# Swapping side chains on a minibinder for a Campylobacter rhodanese domain

The target was a rhodanese domain-containing protein from Campylobacter. Its binding site combined an extended stretch near the N-terminus, a helix bearing alanines and methionines, and nearby loops, with charged side chains alongside the nonpolar ones.

Target sequence: MRKILLLGAAAAMAFAEISTVQVSPEAIKNYEQIVDIRTPAEWMETGVIKGAKTITFNATDKEGFLNELKANVDLKKPVALICRSGRRSAAAAMMIDSPELNIINLDGGMGSLINQGYKTTPYQK

The starting design was a helical minibinder of 74 residues: SAKELAEKLETAALVLIILINDPEIAKRFRPEIIKRLKRVKRYALADQAAHPQYAEAMQRVIDKIDKAVKEHEQ

The predicted pose of the binder on its target:
């Protein structure tokens, strides 16, 4: 408790609770590695962000999700997760949270991004 | 800045509150969400003590956390 008070501002600035960025066409340009964690049906319905990897989030299988991420992205670099609204991506970020990973939740999801005028790329299997 | 920090704490709390109130997510992650809400509260209390000018706004964040934890903690 006393140590927490001494480190309050500094610890809070280094605070790594679910790292969240409000999604926008401008904000996504900051991320080399974007993973769309929605379902195949959702990818087909809307398309995806250009260059995004497509890996459906399974909340019951943390190691399986991490293995799919390792196969598709460099986990030593920032990885931005996006779903429909931000809920699944926040849950995914929480599930895999560790000091060695830099996971960003794109809040607002594909819904907000498309509503802001982003033109998606058709999903190809 | 003190304003940016308060906004980050508020955002962290609101995201976790949305998750704990989502039945499908909460049924799988309730203990972890509650743990994180309590951690955000500790930071919010420290921030409130350090920045009196934002204390009222931070108290609202703390109150929302307390309500969510009380409603969902076993």
């Amino acid at each position: 408790m006393r140590k927490i008070l001494l480190l309050g501002a500094a610890a809070a600035m280094a605070f790594a609770e679910i790292s969240t960025v409000q999604v926008s066409p401008e904000a996504i340009k900051n991320y080399e590695q974007i993973v769309d964690i929605r379902t195949p049906a959702e990818w087909m319905e809307t398309g995806v962000i250009k260059g995004a990897k497509t890996i459906t989030f399974n909340a019951t299988d943390k190691e399986g999700f991490l293995n799919e991420l390792k196969a598709n992205v460099d986990l030593k670099k920032p990885v931005a997760l996006i779903c429909r609204s931000g809920r699944r991506s926040a849950a995914a970020a929480m599930m895999i949270d560790s000091p060695e990973l830099n996971i960003i939740n794109l809040d607002g999801g594909m819904g907000s991004l498309i509503n802001q005028g982003y033109k998606t790329t058709p999903y190809q299997k | 800045s003190a304003k940016e920090l308060a906004e980050k704490l508020e955002t962290a709390a609101l995201v976790l509150i949305i998750l704990i109130n989502d039945p499908e997510i909460a049924k799988r992650f309730r203990p972890e969400i509650i743990k994180r809400l309590k951690r955000v509260k500790r930071y919010a209390l420290a921030d409130q003590a350090a920045h009196p000018q934002y204390a009222e706004a931070m108290q609202r964040v703390i109150d929302k956390i307390d309500k969510a934890v009380k409603e969902h903690e076993q």

Its first two helices and their connecting loop faced the target. A script chose the swaps, and each mutant was built on and compared with the template, meaning the best design up to that point. All structures and binding outcomes here were computed, and none was tested in an experiment.

## L16F

L16F, in the binder's first helix, was predicted to weaken binding greatly. Leu16 had made no lasting contact with the target, yet with phenylalanine the binder could not be placed reliably. The original contacts did not explain the drop.

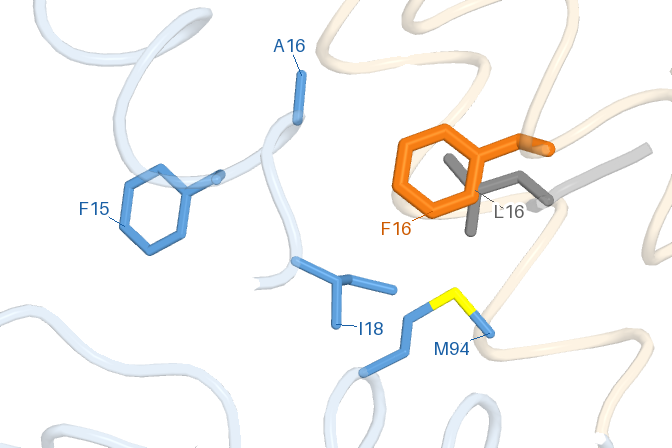
L16F near target Phe15, Ala16, Ile18 and Met94, with the old side chain gray, the new one orange and target residues blue. Each close-up shows one of several predicted models, with close polar atoms joined by dashes; the discussion ignores those that don't recur across predictions.

## V15L

One position earlier, V15L also sharply weakened predicted binding. Val15 had only grazed the target's Ile18, Thr20 and Ala90, and the mutant had no dependable binding geometry. There may have been too little room for the longer leucine.

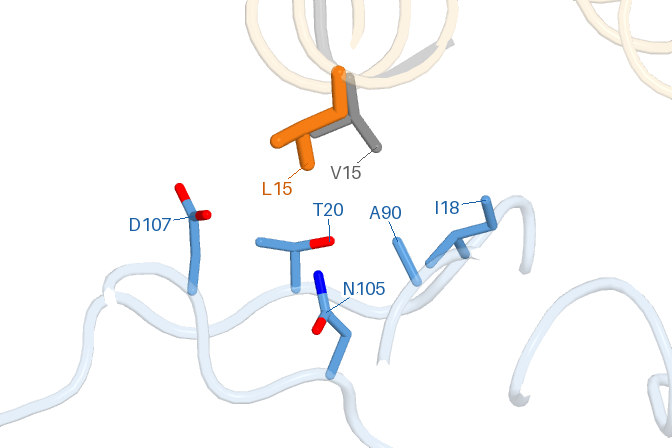
V15L overlaid on the template's pose, with target Ile18, Thr20, Ala90, Asn105 and Asp107.

## R36N

In the second helix, R36N was predicted to weaken binding severely. Arg36 had rested against target Met94 and formed salt bridges with target Glu17 and Asp97. Short, neutral asparagine probably could not span those acids, and the mutant's placement was uncertain.

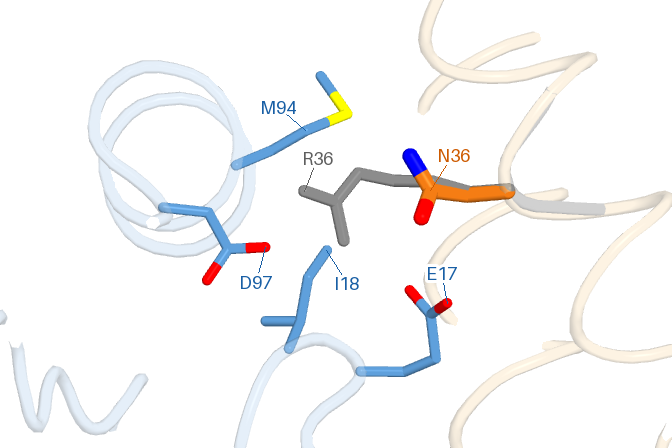
R36N on the template's pose, with target Glu17, Ile18, Met94 and Asp97.

## F29Y

F29Y brought a large loss in predicted binding. From the second helix, Phe29 had nestled against the target's Ala59, Met94 and Met95. Tyrosine adds only a hydroxyl, but no convincing complex formed, perhaps because this greasy patch offered the polar group no partner.

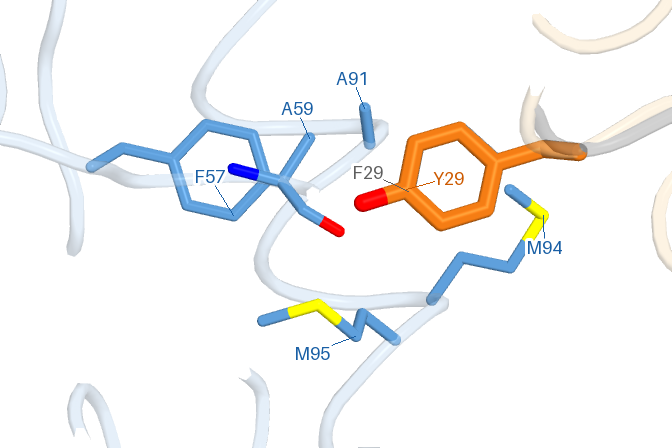
F29Y on the template's pose, among target Phe57, Ala59, Ala91, Met94 and Met95.

## R36H

With R36H, binding was expected to be much weaker. Histidine is shorter than arginine and mostly uncharged at neutral pH, so it probably could not maintain the salt bridges to target Glu17 and Asp97. The binder's position was left unresolved.

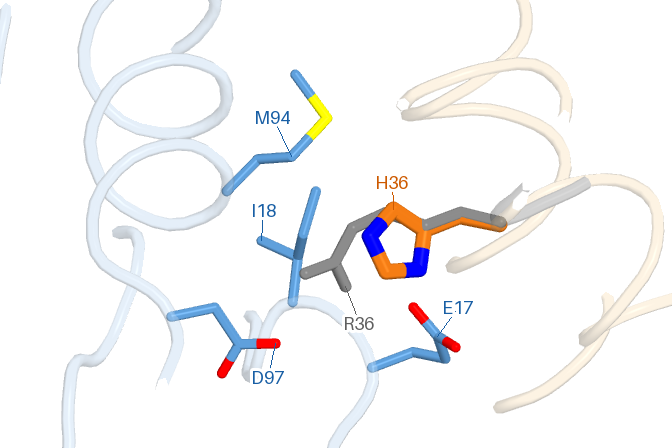
R36H on the template's pose, beside target Glu17, Ile18, Met94 and Asp97.

## L19Q, F29M and R42A

Together, L19Q, F29M and R42A were predicted to weaken binding substantially. Leu19, in the first helix, had leaned on target Arg87 and Ala90, while Arg42, in the second, had no regular partner. Making position 19 polar or removing the Phe29 ring could each have eroded nonpolar packing, but no reliable complex emerged and the effects could not be separated.

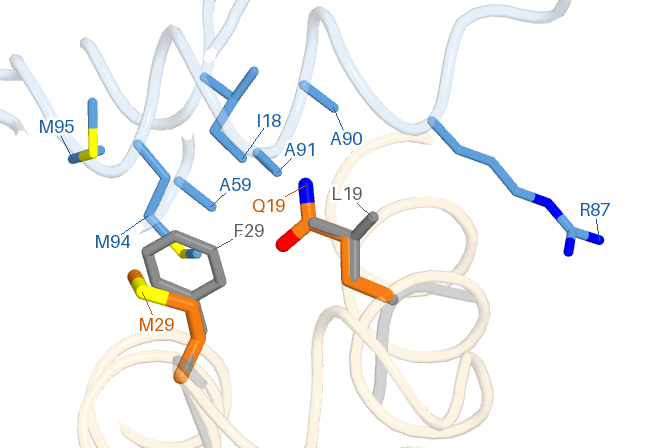
F29M and L19Q on the template's pose, with target Ile18, Ala59, Arg87, Ala90, Ala91, Met94 and Met95.

## D22S, F29L and R42A

Predicted binding fell steeply with D22S, F29L and R42A. Asp22, in the binder's connecting loop, had formed a salt bridge with target Arg87. Serine lacks that charge, and leucine offers less surface than phenylalanine. Either might have unsettled the binder's placement, and a role for R42A could not be excluded.

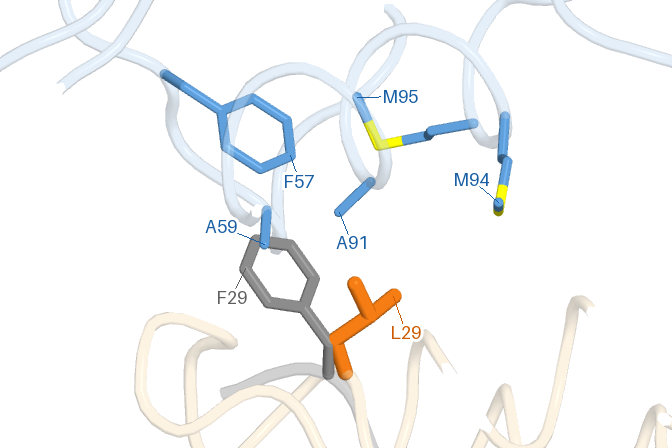
F29L with target Phe57, Ala59, Ala91, Met94 and Met95.

## R39K

R39K was predicted to weaken binding by a wide margin. Arg39, on the second helix, had paired with target Glu17. Lysine kept the positive charge but gave no well-defined complex, suggesting that arginine's reach or its broad hydrogen-bonding tip mattered too.

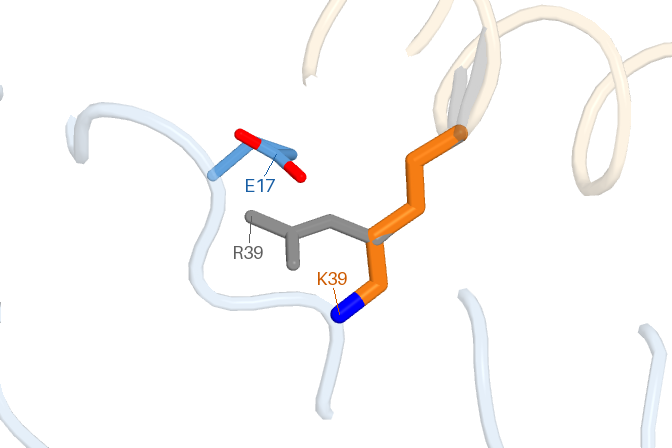
R39K on the template's pose, next to target Glu17.

## T11Q, R28E and A46N

The combination of T11Q, R28E and A46N greatly weakened modelled binding. The binder's Thr11 had sat against target Thr20, its Arg28 had brushed target Ala59 and Thr60, and its Ala46 had made no persistent contact. A longer side chain at 11 or reversed charge at 28 might have interfered, but without a trustworthy structure the cause stayed open.

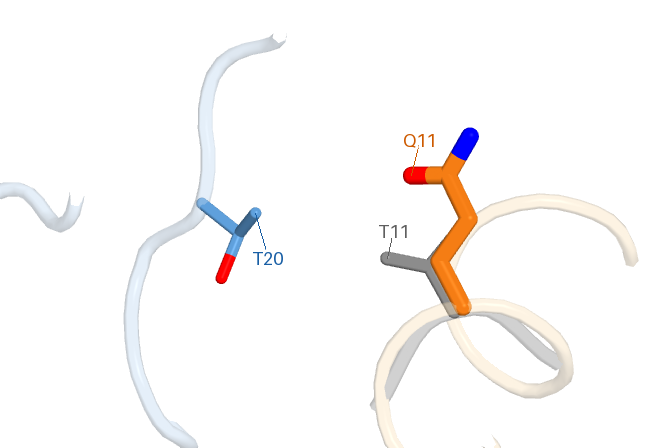
T11Q on the template's pose, opposite target Thr20.

## D22G

D22G was predicted to leave binding far weaker. Glycine removed the carboxylate that had paired with target Arg87, and the binder no longer had a clear position. Losing that salt bridge was a likely cause, although glycine may also have loosened the loop.

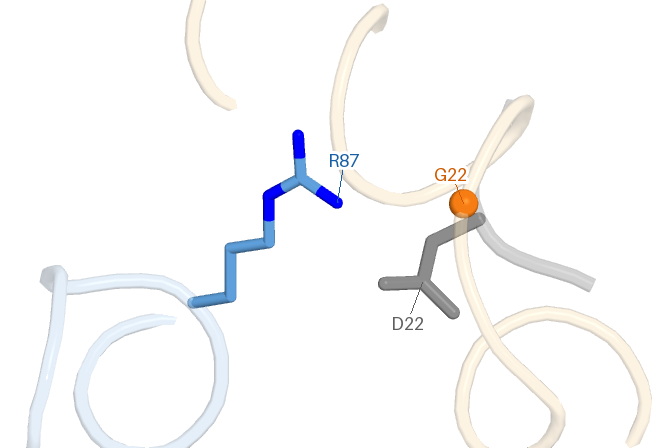
D22G on the template's pose, with target Arg87.

## L16Y

L16Y was predicted to strengthen binding greatly. Where leucine had lacked a steady partner, Tyr16 lay against target Glu17 and Ile18, hydrogen bonding to Glu17 and to the backbone of Ile18. Since phenylalanine had fared so poorly here, the hydroxyl probably made the difference, anchoring the ring to polar groups. This mutant became the template.

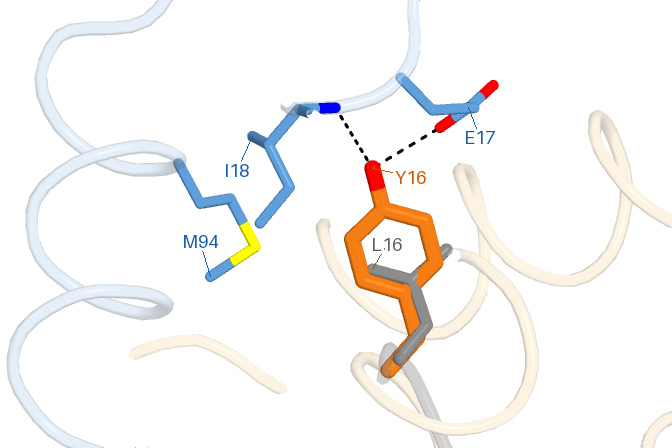
L16Y with target Glu17, Ile18 and Met94.

## F29G

On the new template, F29G drastically weakened predicted binding. The ring had covered the target's Ala59, Ala91, Met94 and Met95, and glycine left no side chain to do so. The complex became uncertain, implying that binder Tyr16 could not compensate for the missing hydrophobic contact.

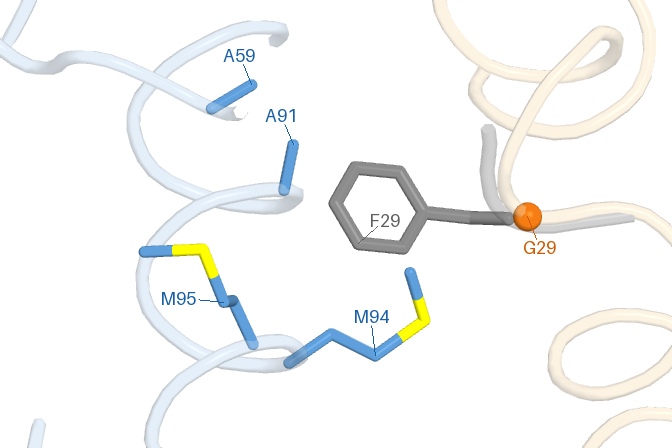
F29G on the template's pose, with target Ala59, Ala91, Met94 and Met95.

## V15S, Y16R and R28E

A mutant carrying V15S, Y16R and R28E was expected to bind much more weakly. It gave up Tyr16, made the lightly touching position 15 polar, and replaced Arg28, which in this template contacted target Thr60 and hydrogen bonded to the backbone of target Ala59. No credible arrangement resulted. Losing tyrosine plausibly contributed, though the blame could not be apportioned.

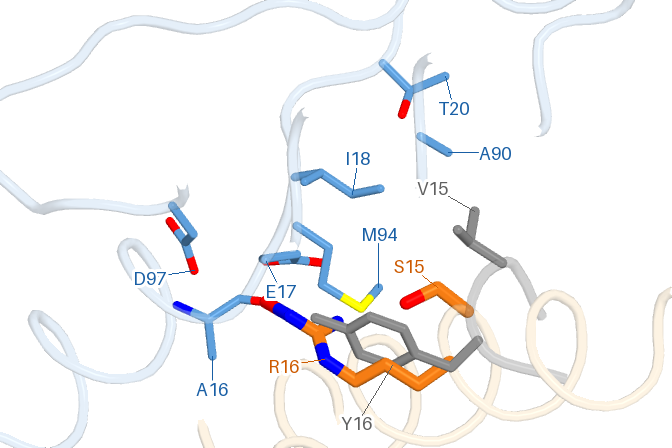
Y16R and V15S with target Ala16, Glu17, Ile18, Thr20, Ala90, Met94 and Asp97.

## L14R

L14R, in the first helix, was predicted to strengthen binding. Leu14 had not engaged the target consistently, whereas Arg14 formed a salt bridge with target Asp107. The long, positive side chain apparently extended the interface to an unused acid on a strand. The swap joined L16Y in the template.

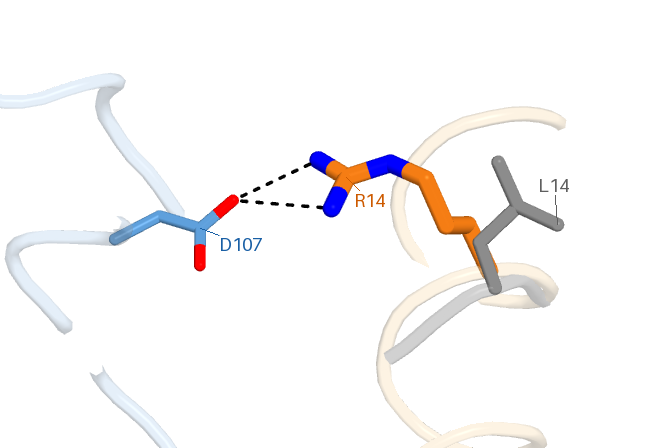
L14R with target Asp107.

## K8W

K8W produced a steep drop in predicted binding. Lys8, in the first helix, had lain against target Phe15, while tryptophan contacted target Glu17 instead. A bulky ring might have disturbed the polar network around that glutamate, though the contacts alone did not establish this.

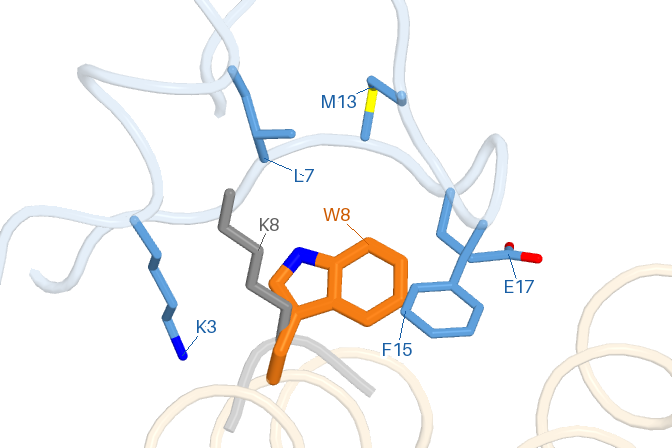
K8W with target Lys3, Leu7, Met13, Phe15 and Glu17.

## A12K, V15W and I18Q

Swapping in A12K, V15W and I18Q was predicted to weaken binding severely. On the first helix, Ala12 had met target Glu17, Ile18 had met target Arg87, and Val15 had skimmed the surface. The mutant could not be positioned with confidence. Crowding at 15 would fit the V15L result, but the other swaps could also have mattered.

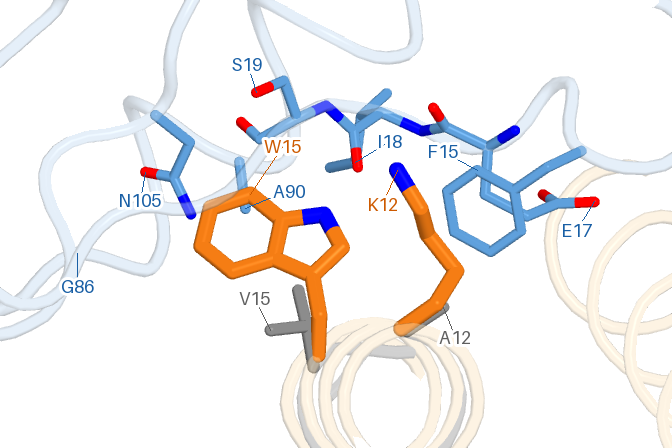
V15W and A12K on the template's pose, with target Phe15, Glu17, Ile18, Ser19, Gly86, Ala90 and Asn105.

## L19V, F29I and R36D

Modelled binding was far weaker after L19V, F29I and R36D. The swaps shrank the nonpolar side chains facing the target's helix and put a negative charge where Arg36 had bridged target Glu17 and Asp97. Poorer packing, charge repulsion or both could explain why no settled complex appeared.

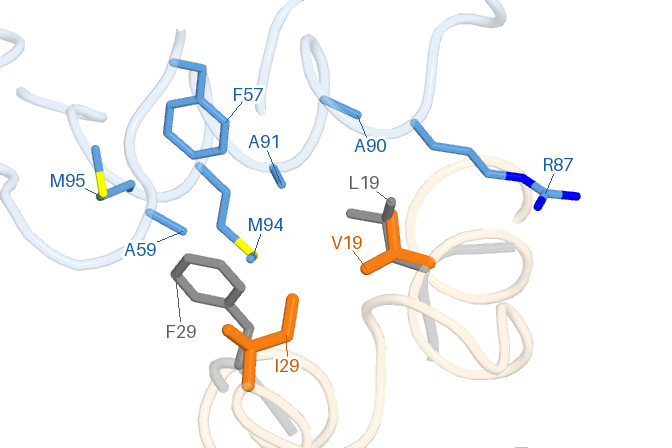
F29I and L19V on the template's pose, with target Phe57, Ala59, Arg87, Ala90, Ala91, Met94 and Met95.

## I18G

I18G left predicted binding essentially unchanged. The binder's Ile18 had pressed against target Arg87, which glycine hardly reached. Meanwhile, binder Leu19 picked up contacts with target Ala91 and Met94, possibly offsetting the loss. The template kept its isoleucine.

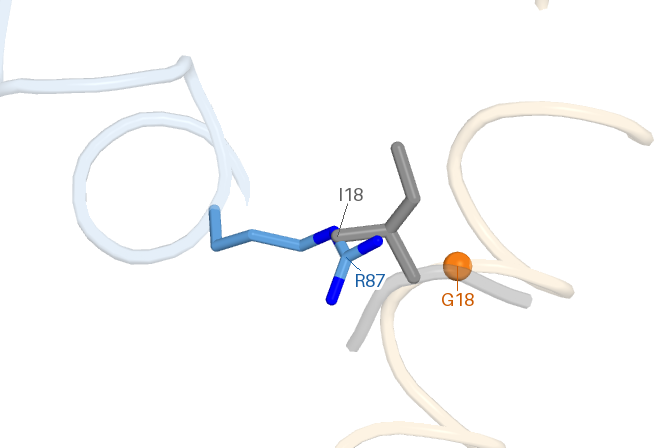
I18G with target Arg87.

## L9I, R28H and D47V

L9I, R28H and D47V together were predicted to strengthen binding. Ile9 grazed target Phe15 as leucine had, and position 47 had no stable target contact before or after. His28 stayed against target Ala59 but lost arginine's backbone hydrogen bond and its contact with target Thr60.

The new contacts lay elsewhere: binder Phe29 reached target Phe57, while binder Tyr43 met target Phe15 and hydrogen bonded to the backbone of target Ala16. The binder may have shifted subtly, but no single swap could take the credit. All three were kept.

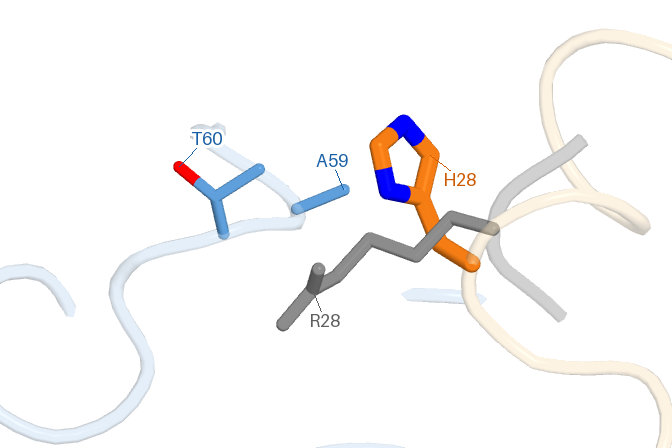
R28H with target Ala59 and Thr60.

## The resulting design: L9I, L14R, L16Y, R28H and D47V

That mutant was the best overall, and was predicted to bind far more strongly than the starting design, with a confidently modelled interface.

Final sequence: SAKELAEKIETAARVYIILINDPEIAKHFRPEIIKRLKRVKRYALAVQAAHPQYAEAMQRVIDKIDKAVKEHEQ

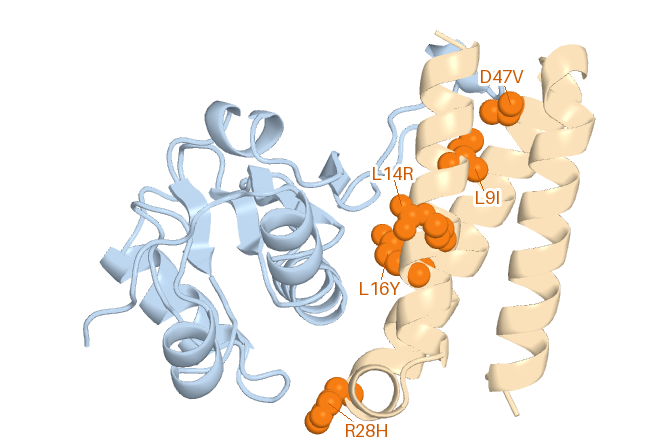
The whole final complex, with the target pale blue, the binder pale orange and side chains that differ from the start as orange spheres.

## What this target wants from a binder

The predictions favored a hydrophobic center with specific polar contacts around it. Binder Phe29 covered the target's Phe57, Ala59, Ala91, Met94 and Met95, with binder Leu19, Ile25 and Ile33 adding nonpolar contact along the target's helix. At binder position 16, they favored tyrosine, which could both pack and hydrogen bond along target Glu17 and Ile18.

They also favored matched charges: binder Arg36 for target Glu17 and Asp97, binder Arg39 for target Glu17, binder Arg14 for target Asp107, and binder Asp22 for target Arg87. The binder's Ile9, His28 and Val47 were supported only as a set, while its position 18 tolerated losing the side chain.

The swaps to avoid, judging by predicted binding, were tyrosine or glycine at binder position 29, phenylalanine at 16, glycine at 22, extra bulk at 8 or 15, and shorter substitutes for the arginines at 36 and 39. Chemical similarity was a poor guide, since a single added hydroxyl was strongly favored on the ring at position 16 and strongly disfavored on the ring at 29.